# Substitutions in a minibinder against an ABM domain-containing protein

The target, an ABM domain-containing protein: MPGEVRVLVHQAAYDDEELAAVRAAYHRVSARMAKVPGMLGNELLRSPADPTALVVVSRWRDMAAFRAWEQGAGHKDDTAPLRPYRDSRLDVPFGIYEVDAEY

The starting binder, 77 residues long: SPEENFHELSKMIIALEKKLPEMKSEKDKRDAQKAINVMKKAREKGLPAWEPVGYARYMFVIDPADDAAAERELARQ

In silico complex, binder last:
Amino acid sequence: MPGEVRVLVHQAAYDDEELAAVRAAYHRVSARMAKVPGMLGNELLRSPADPTALVVVSRWRDMAAFRAWEQGAGHKDDTAPLRPYRDSRLDVPFGIYEVDAEY
Amino acid sequence: SPEENFHELSKMIIALEKKLPEMKSEKDKRDAQKAINVMKKAREKGLPAWEPVGYARYMFVIDPADDAAAERELARQ
């Protein structure tokens, strides 16, 4: 839907143990975030070209909903399990996009 | 606006620099320093604030109290 927001957080896992940890963290974070106003869902993506690269894509009703959560008291605890696995190969492993068009 | 971008970048640089000594993870310290450097370069070049500021807030847990303290410090400068 136009006006929705997509937030991409790049994650990295360099072996099977870390991959299992990222997956477990993703499910825990997702369970916590299921109740957040304006959260429409999320996905954990793996790159076929680089098996160490993953992305969590979260979908938000609008920018205001994302910012309200980001600035709220609970966001630190919600995302804590995933934050250690951010992909430090990138300077800013984070992206925010507004949906301009969708079919 | 360019003034809003400059202000937001300046505020977040202050907030994250204040958090840096409190970080216990070397990965967090290194990544936070990289984020500070990105924001300083963006400020110098007059670039938009919202993505690097959003990253810093999201990943290094800059809450409203941190924002307020950084705002007050920026106003004193």

All structures and binding effects described here are computed predictions rather than measurements.

The target site combines a helical stretch (Met63 to Arg83), a loop (Pro84 to Pro93) and the strand residues Val9 and Phe94 to Ile96. The binder's second helix makes mostly polar contacts with the loop, while its third lies across all three regions.

## Round 1: G54K/R57K

Binder Gly54 grazes target Glu70 and Phe94, and binder Arg57 rests against the same glutamate. For this binder, G54K/R57K is predicted to hinder binding greatly. No reliable pose emerges; a lysine may not fit the space that glycine occupies.

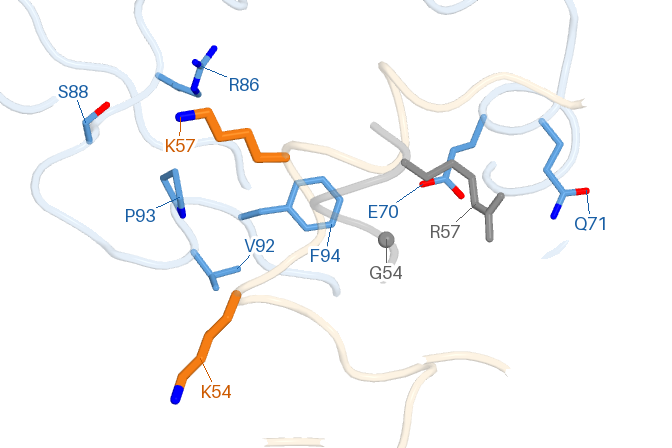
G54K/R57K laid onto the parent's pose near target Glu70 and Phe94, with old side chains gray, new ones orange and target residues blue. Here and below, any dashes link polar atoms that lie close in one sampled model; the text counts only contacts that most of the models share.

## Round 2: Y55I/M59D

Binder Tyr55 covers target Val92, Pro93 and Phe94, while binder Met59 lies against target Arg83 and Arg86. The prediction flags Y55I/M59D as probably far looser than the parent sequence. Its placement is uncertain, but both side chains shrink, which plausibly leaves nonpolar surface uncovered.

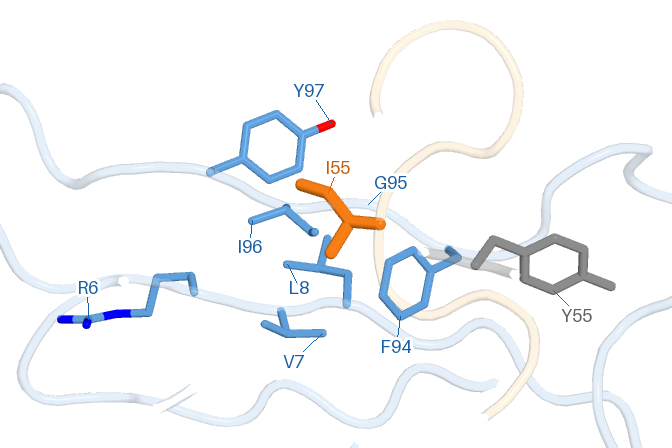
Y55I laid onto the parent's pose, with target Phe94, Gly95 and Ile96.

## Round 3: Y58F/M59F

Binder Tyr58 sits among target Val9, Trp69, Thr79 and Phe94, and its neighbor Met59 meets target Arg83 and Arg86. If the binder undergoes Y58F/M59F, its complex is expected to form less readily. Phe58 trades target Val9 for His75, and Phe59 adds target Val9 and Phe94. Two adjacent rings may crowd this pocket.

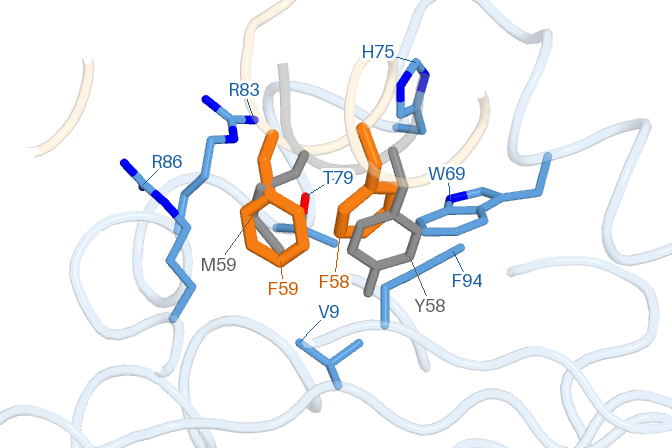
Y58F/M59F among target Val9, Trp69, His75 and Phe94.

## Round 4: Y58I/D66E

Binder Tyr58 occupies that same pocket, while Asp66, in the binder's fourth helix, has no lasting target contact. As for Y58I/D66E, the binder ends up with better predicted binding, and this becomes the parent sequence. Ile58 contacts target Phe66, Trp69, Glu70 and Phe94, and its backbone hydrogen-bonds to target Arg83. Binder Met59 and Phe60 reach target Val9 and Arg86, respectively. A smaller aliphatic residue may seat the helix better, though binder Glu66 could contribute without a steady contact.

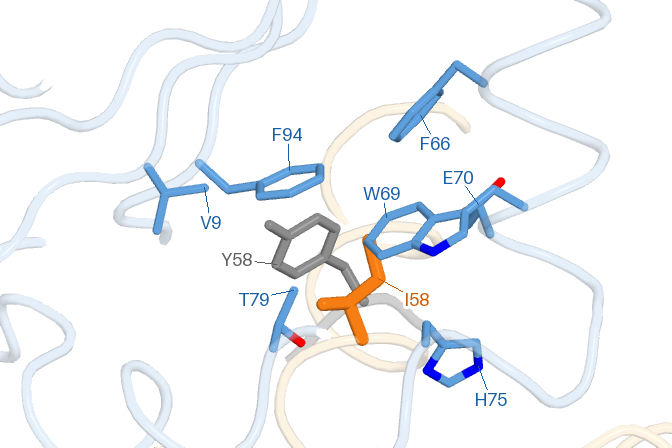
Y58I among target Phe66, Trp69, Glu70 and Phe94.

## Round 5: V61G/D67E

Val61, in a binder loop, touches target Lys76 and Arg83; binder Asp67 has no consistent partner. Modelled binding for V61G/D67E shows a gain over the parent sequence, and both substitutions carry forward. Gly61 only brushes the target and Glu67 stays free, while binder Lys27 gains a hydrogen bond to target Ser88. Glycine may ease the turn, but the contacts offer no clear explanation.

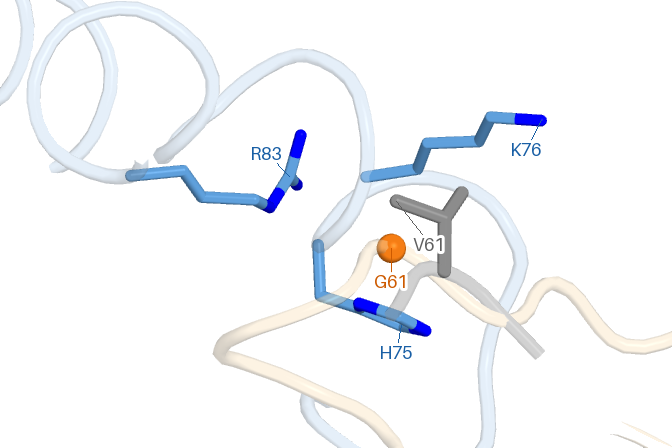
V61G beside target His75, Lys76 and Arg83.

## Round 6: D31Q/R57Y

Binder Asp31 forms a salt bridge with target Arg86 and a hydrogen bond with target Ser88; binder Arg57 pairs with target Glu70. The D31Q/R57Y variant is expected to show much weaker binding than the parent sequence. It finds no dependable pose, perhaps because neutral replacements sustain neither salt bridge.

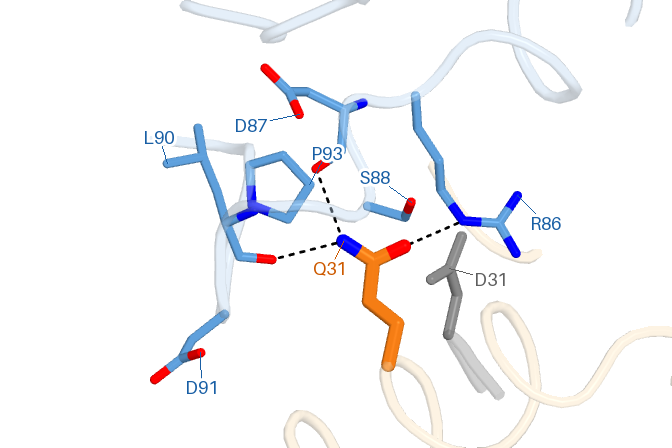
D31Q near target Arg86 and Ser88.

## Round 7: Y55V/R57H

Binder Tyr55 spans target Val92 to Phe94, and binder Arg57 lies along target Glu70 and Gln71. For this binder, Y55V/R57H is computed to hinder binding severely, leaving the pose unresolved. Both replacements are shorter and histidine is mostly uncharged, so reach and charge pairing may suffer together.

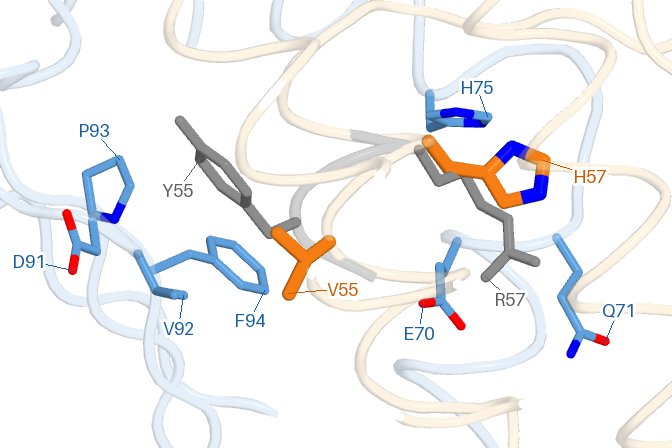
Y55V/R57H with target Glu70, Gln71 and Val92 to Phe94.

## Round 8: K34R/P64A

Binder Lys34 hydrogen-bonds to the backbone of target Ser88, and binder Pro64 rests on target Gly72 and Ala73. The prediction flags K34R/P64A as probably looser than the parent sequence. Arg34 adds a hydrogen bond to target Leu90 and a salt bridge with target Asp91, but Ala64 loses steady contact. Proline's packing or rigidity may outweigh the added polar bonds.

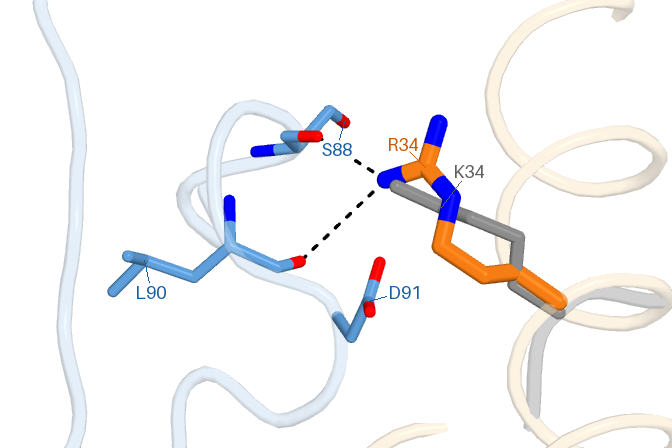
K34R beside target Ser88, Leu90 and Asp91.

## Round 9: F60L/I62N

Binder Phe60 leans on target Arg86, and the backbone of binder Ile62 hydrogen-bonds to target His75. With F60L/I62N, the complex is predicted to form far less readily. No trustworthy structure results. Losing the ring against arginine could be responsible, as could making the loop more polar.

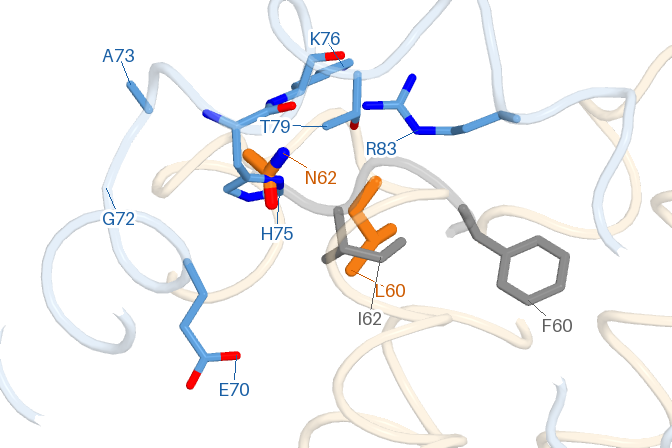
F60L/I62N laid onto the parent's pose near target His75, Lys76 and Arg83.

## Round 10: Y55D/R57Y

Binder Tyr55 covers the nonpolar patch around target Pro93, and binder Arg57 offsets the charge of target Glu70. As for Y55D/R57Y, the binder ends up with far worse predicted binding and no settled pose. Burying aspartate on that patch would likely be costly, and tyrosine cannot keep the salt bridge.

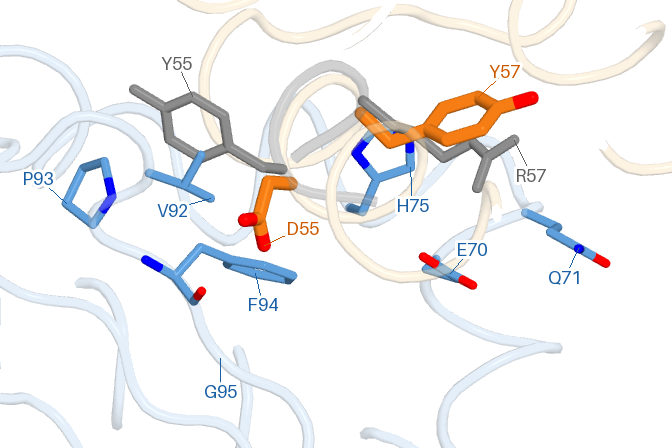
Y55D/R57Y laid onto the parent's pose near target Glu70, Pro93 and Phe94.

## Round 11: K27Y/Y55L

Binder Lys27 hydrogen-bonds to target Ser88 and the backbone of target Pro84 and Arg86; binder Tyr55 lies over target Val92 to Phe94. Modelled binding for K27Y/Y55L shows a large loss relative to the parent sequence. The geometry is uncertain, but tyrosine probably cannot reproduce lysine's bonds, and leucine lacks a broad aromatic face.

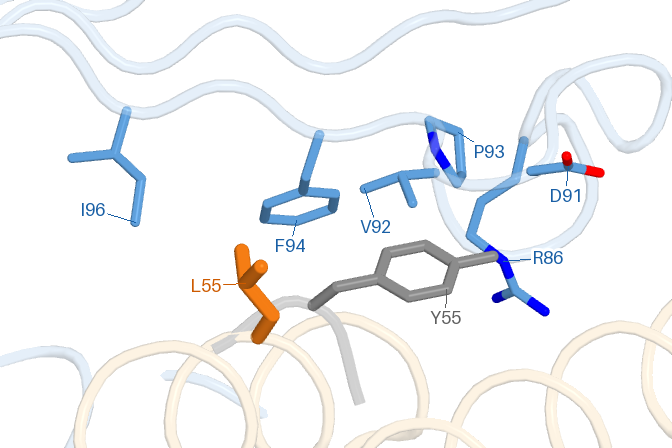
Y55L near target Val92, Pro93 and Phe94.

## Round 12: E51F/R57H

Binder Glu51 hydrogen-bonds to the backbone of target Ile96, and binder Arg57 bridges to target Glu70. The E51F/R57H variant is expected to bind much more weakly than the parent sequence. Phe51 spreads over target Val92 and Phe94 to Ile96, while His57 hydrogen-bonds to target Glu70 and His75. These contacts apparently fail to replace the original hydrogen bond and salt bridge, and binder Ile58 also leaves target Phe66.

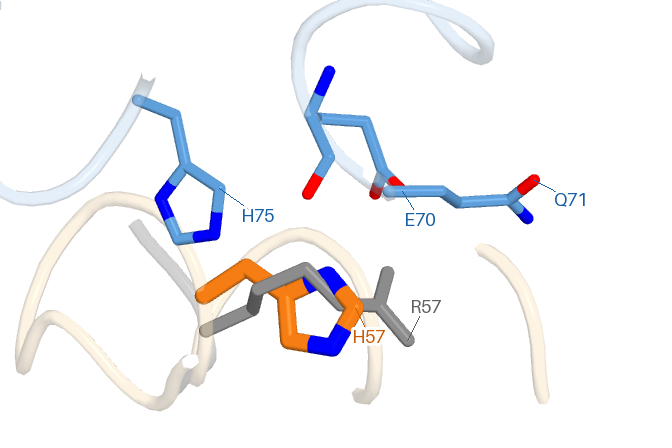
R57H beside target Glu70, Gln71 and His75.

## Round 13: W50L/E51I

Binder Trp50 contacts target Met63 and Ile96, whose backbone also holds binder Glu51. For this binder, W50L/E51I is predicted to hinder binding sharply. Without a reliable pose the cause is unclear, although an isoleucine side chain cannot make glutamate's hydrogen bond.

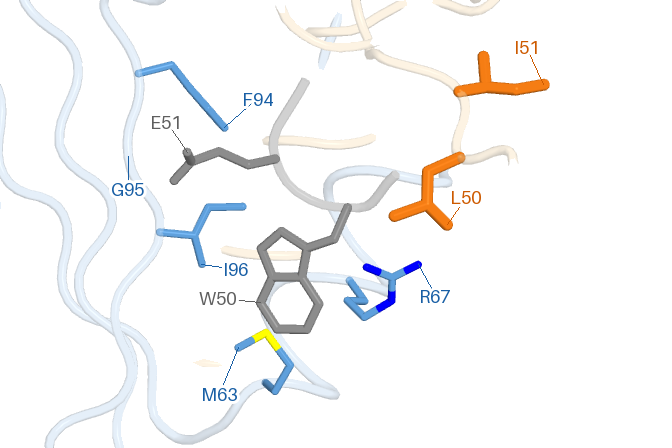
W50L/E51I laid onto the parent's pose near target Met63, Arg67 and Ile96.

## Round 14: R57K/D63R

Binder Arg57 and Asp63 form salt bridges with target Glu70 and Lys76, respectively. The prediction flags R57K/D63R as probably far looser than the parent sequence, with no well-defined complex. Arg63 would likely repel target Lys76, and Lys57 may lack arginine's reach despite keeping its charge.

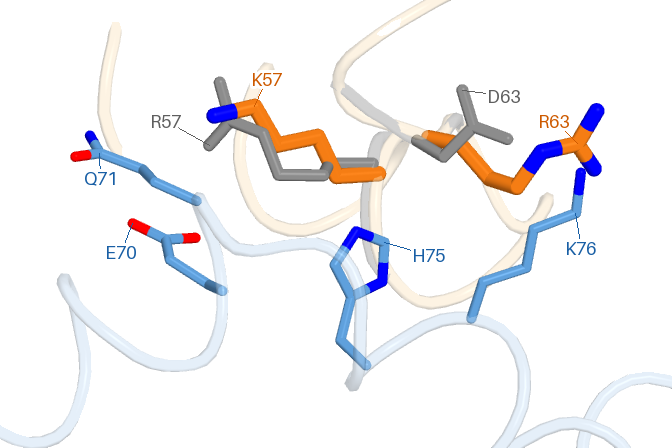
R57K/D63R laid onto the parent's pose near target Glu70 and Lys76.

## Round 15: Y55R/I62V

Binder Tyr55 sits on target Val92 to Phe94, and binder Ile62 bonds through its backbone to target His75. If the binder undergoes Y55R/I62V, its complex is expected to form less readily. Val62 keeps the backbone bond, but Arg55 misses target Pro93, and binder Glu51 loses its bond to target Ile96. Arginine still touches target Val92 and Phe94, so its long, flat-ended side chain may partly mimic tyrosine.

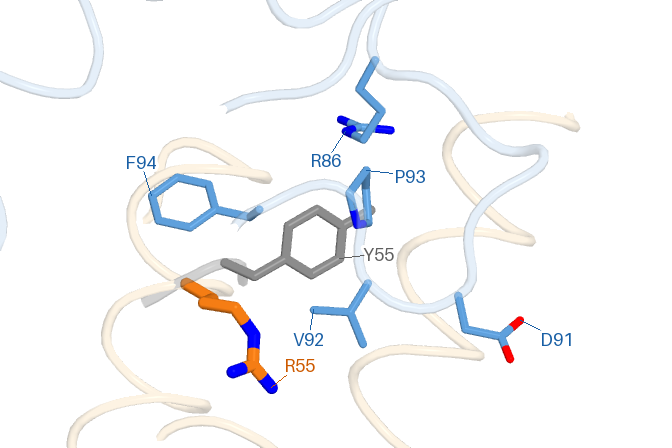
Y55R with target Val92, Pro93 and Phe94.

## Round 16: D31Y/Y55L

Binder Asp31 engages target Arg86 and Ser88, while binder Tyr55 covers the patch around target Pro93. As for D31Y/Y55L, computed binding ends up far worse, and the binder cannot be placed with confidence. Removing both a salt bridge and ring packing plausibly releases the target loop.

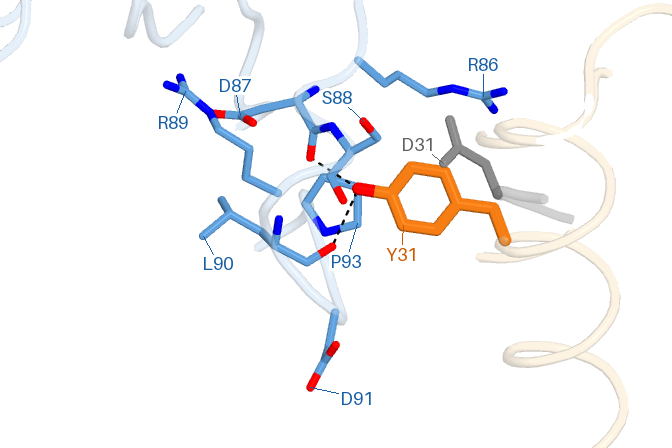
D31Y near target Arg86, Asp87 and Ser88.

## Round 17: Y55I/R57N

Binder Tyr55 meets target Val92 to Phe94, and binder Arg57 meets target Glu70 and Gln71. Modelled binding for Y55I/R57N shows a large loss relative to the parent sequence. No convincing pose appears; the shorter side chains may fall short of both surfaces.

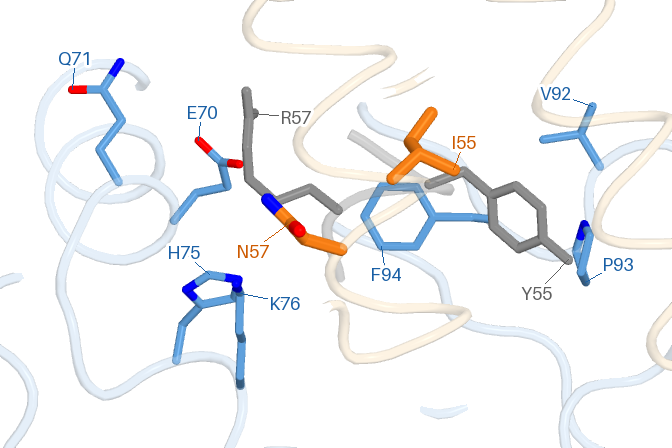
Y55I/R57N with target Glu70, Gln71, Pro93 and Phe94.

## Round 18: W50L/I58L

Binder Trp50 touches target Met63 and Ile96, and binder Ile58 sits among target Phe66, Trp69, Glu70 and Phe94. The W50L/I58L variant is expected to show stronger binding than the parent sequence, and replaces it. Leu50 exchanges target Met63 for Arg67, while Leu58 keeps the pocket contacts and adds target His75. Leucine may suit both pocket and helix better than beta-branched isoleucine, though either substitution could supply the gain.

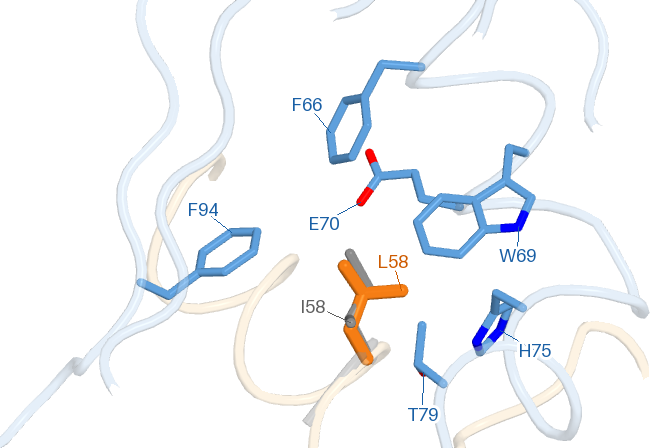
I58L among target Phe66, Trp69, His75 and Phe94.

## Round 19: D31Q/E51I

Binder Asp31 holds target Arg86 and Ser88, and binder Glu51 hydrogen-bonds to the backbone of target Ile96. For this binder, D31Q/E51I is predicted to hinder binding greatly. Gln31 merely touches target Ser88, and Ile51 rests on target Gly95 and Ile96 without the hydrogen bond. Binder Lys27 also loses its bonds to target Arg86 and Ser88. Packing alone seems unable to replace these polar anchors.

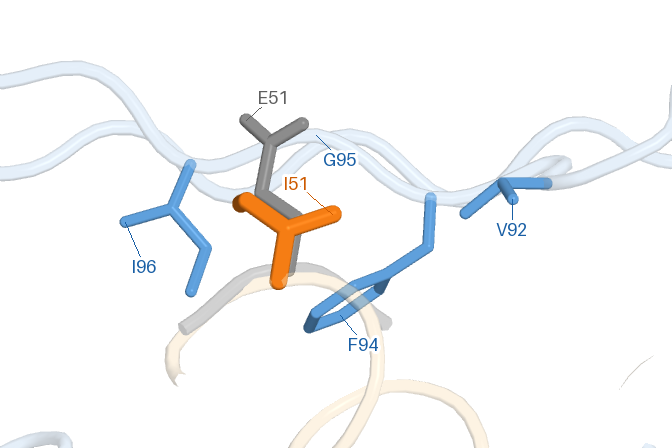
E51I beside target Gly95 and Ile96.

## The resulting design

The best design comes from round 18 and carries W50L/Y58L/V61G/D66E/D67E. Its interface is confidently modelled, and its predicted binding is far better than that of the start.

Its sequence: SPEENFHELSKMIIALEKKLPEMKSEKDKRDAQKAINVMKKAREKGLPALEPVGYARLMFGIDPAEEAAAERELARQ

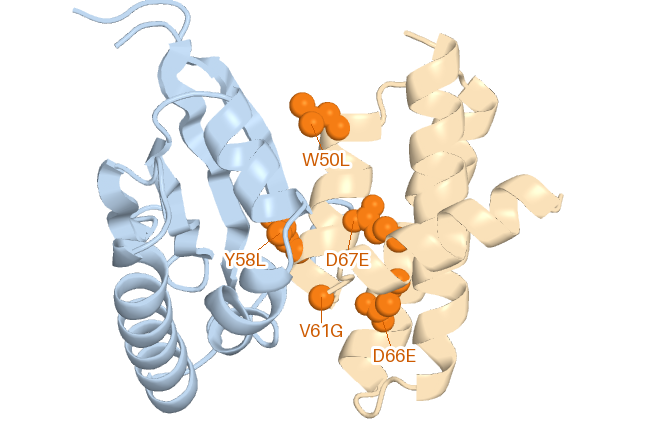
The whole final complex, with the target pale blue, the binder pale orange and side chains that differ from the start as orange spheres.

## What this target wants from a binder

Substitutions come in pairs throughout, so preferences at single positions are inferences. On the binder's third helix, the predictions favor an aliphatic residue at 58, leucine in the best design, for the pocket lined by target Phe66, Trp69 and Phe94. They also favor Tyr55 across target Val92 to Phe94, with binder Met59 and Phe60 against target Arg86. Leucine at binder position 50 and glycine at 61 fit this arrangement.

Around that core, they favor specific polar partners: binder Asp28 and Asp31 for target Arg86, binder Lys27 for the target loop's backbone, binder Glu51 for the backbone of target Ile96, binder Arg57 for target Glu70, and binder Asp63 for target Lys76.

They disfavor binders that shorten Tyr55 or Arg57, neutralize Asp31 or Glu51, reverse the charge at 63, put lysine at 54, replace Pro64, or set phenylalanines at both 58 and 59. Extra contacts bring no predicted gain here when they come at the cost of these anchors.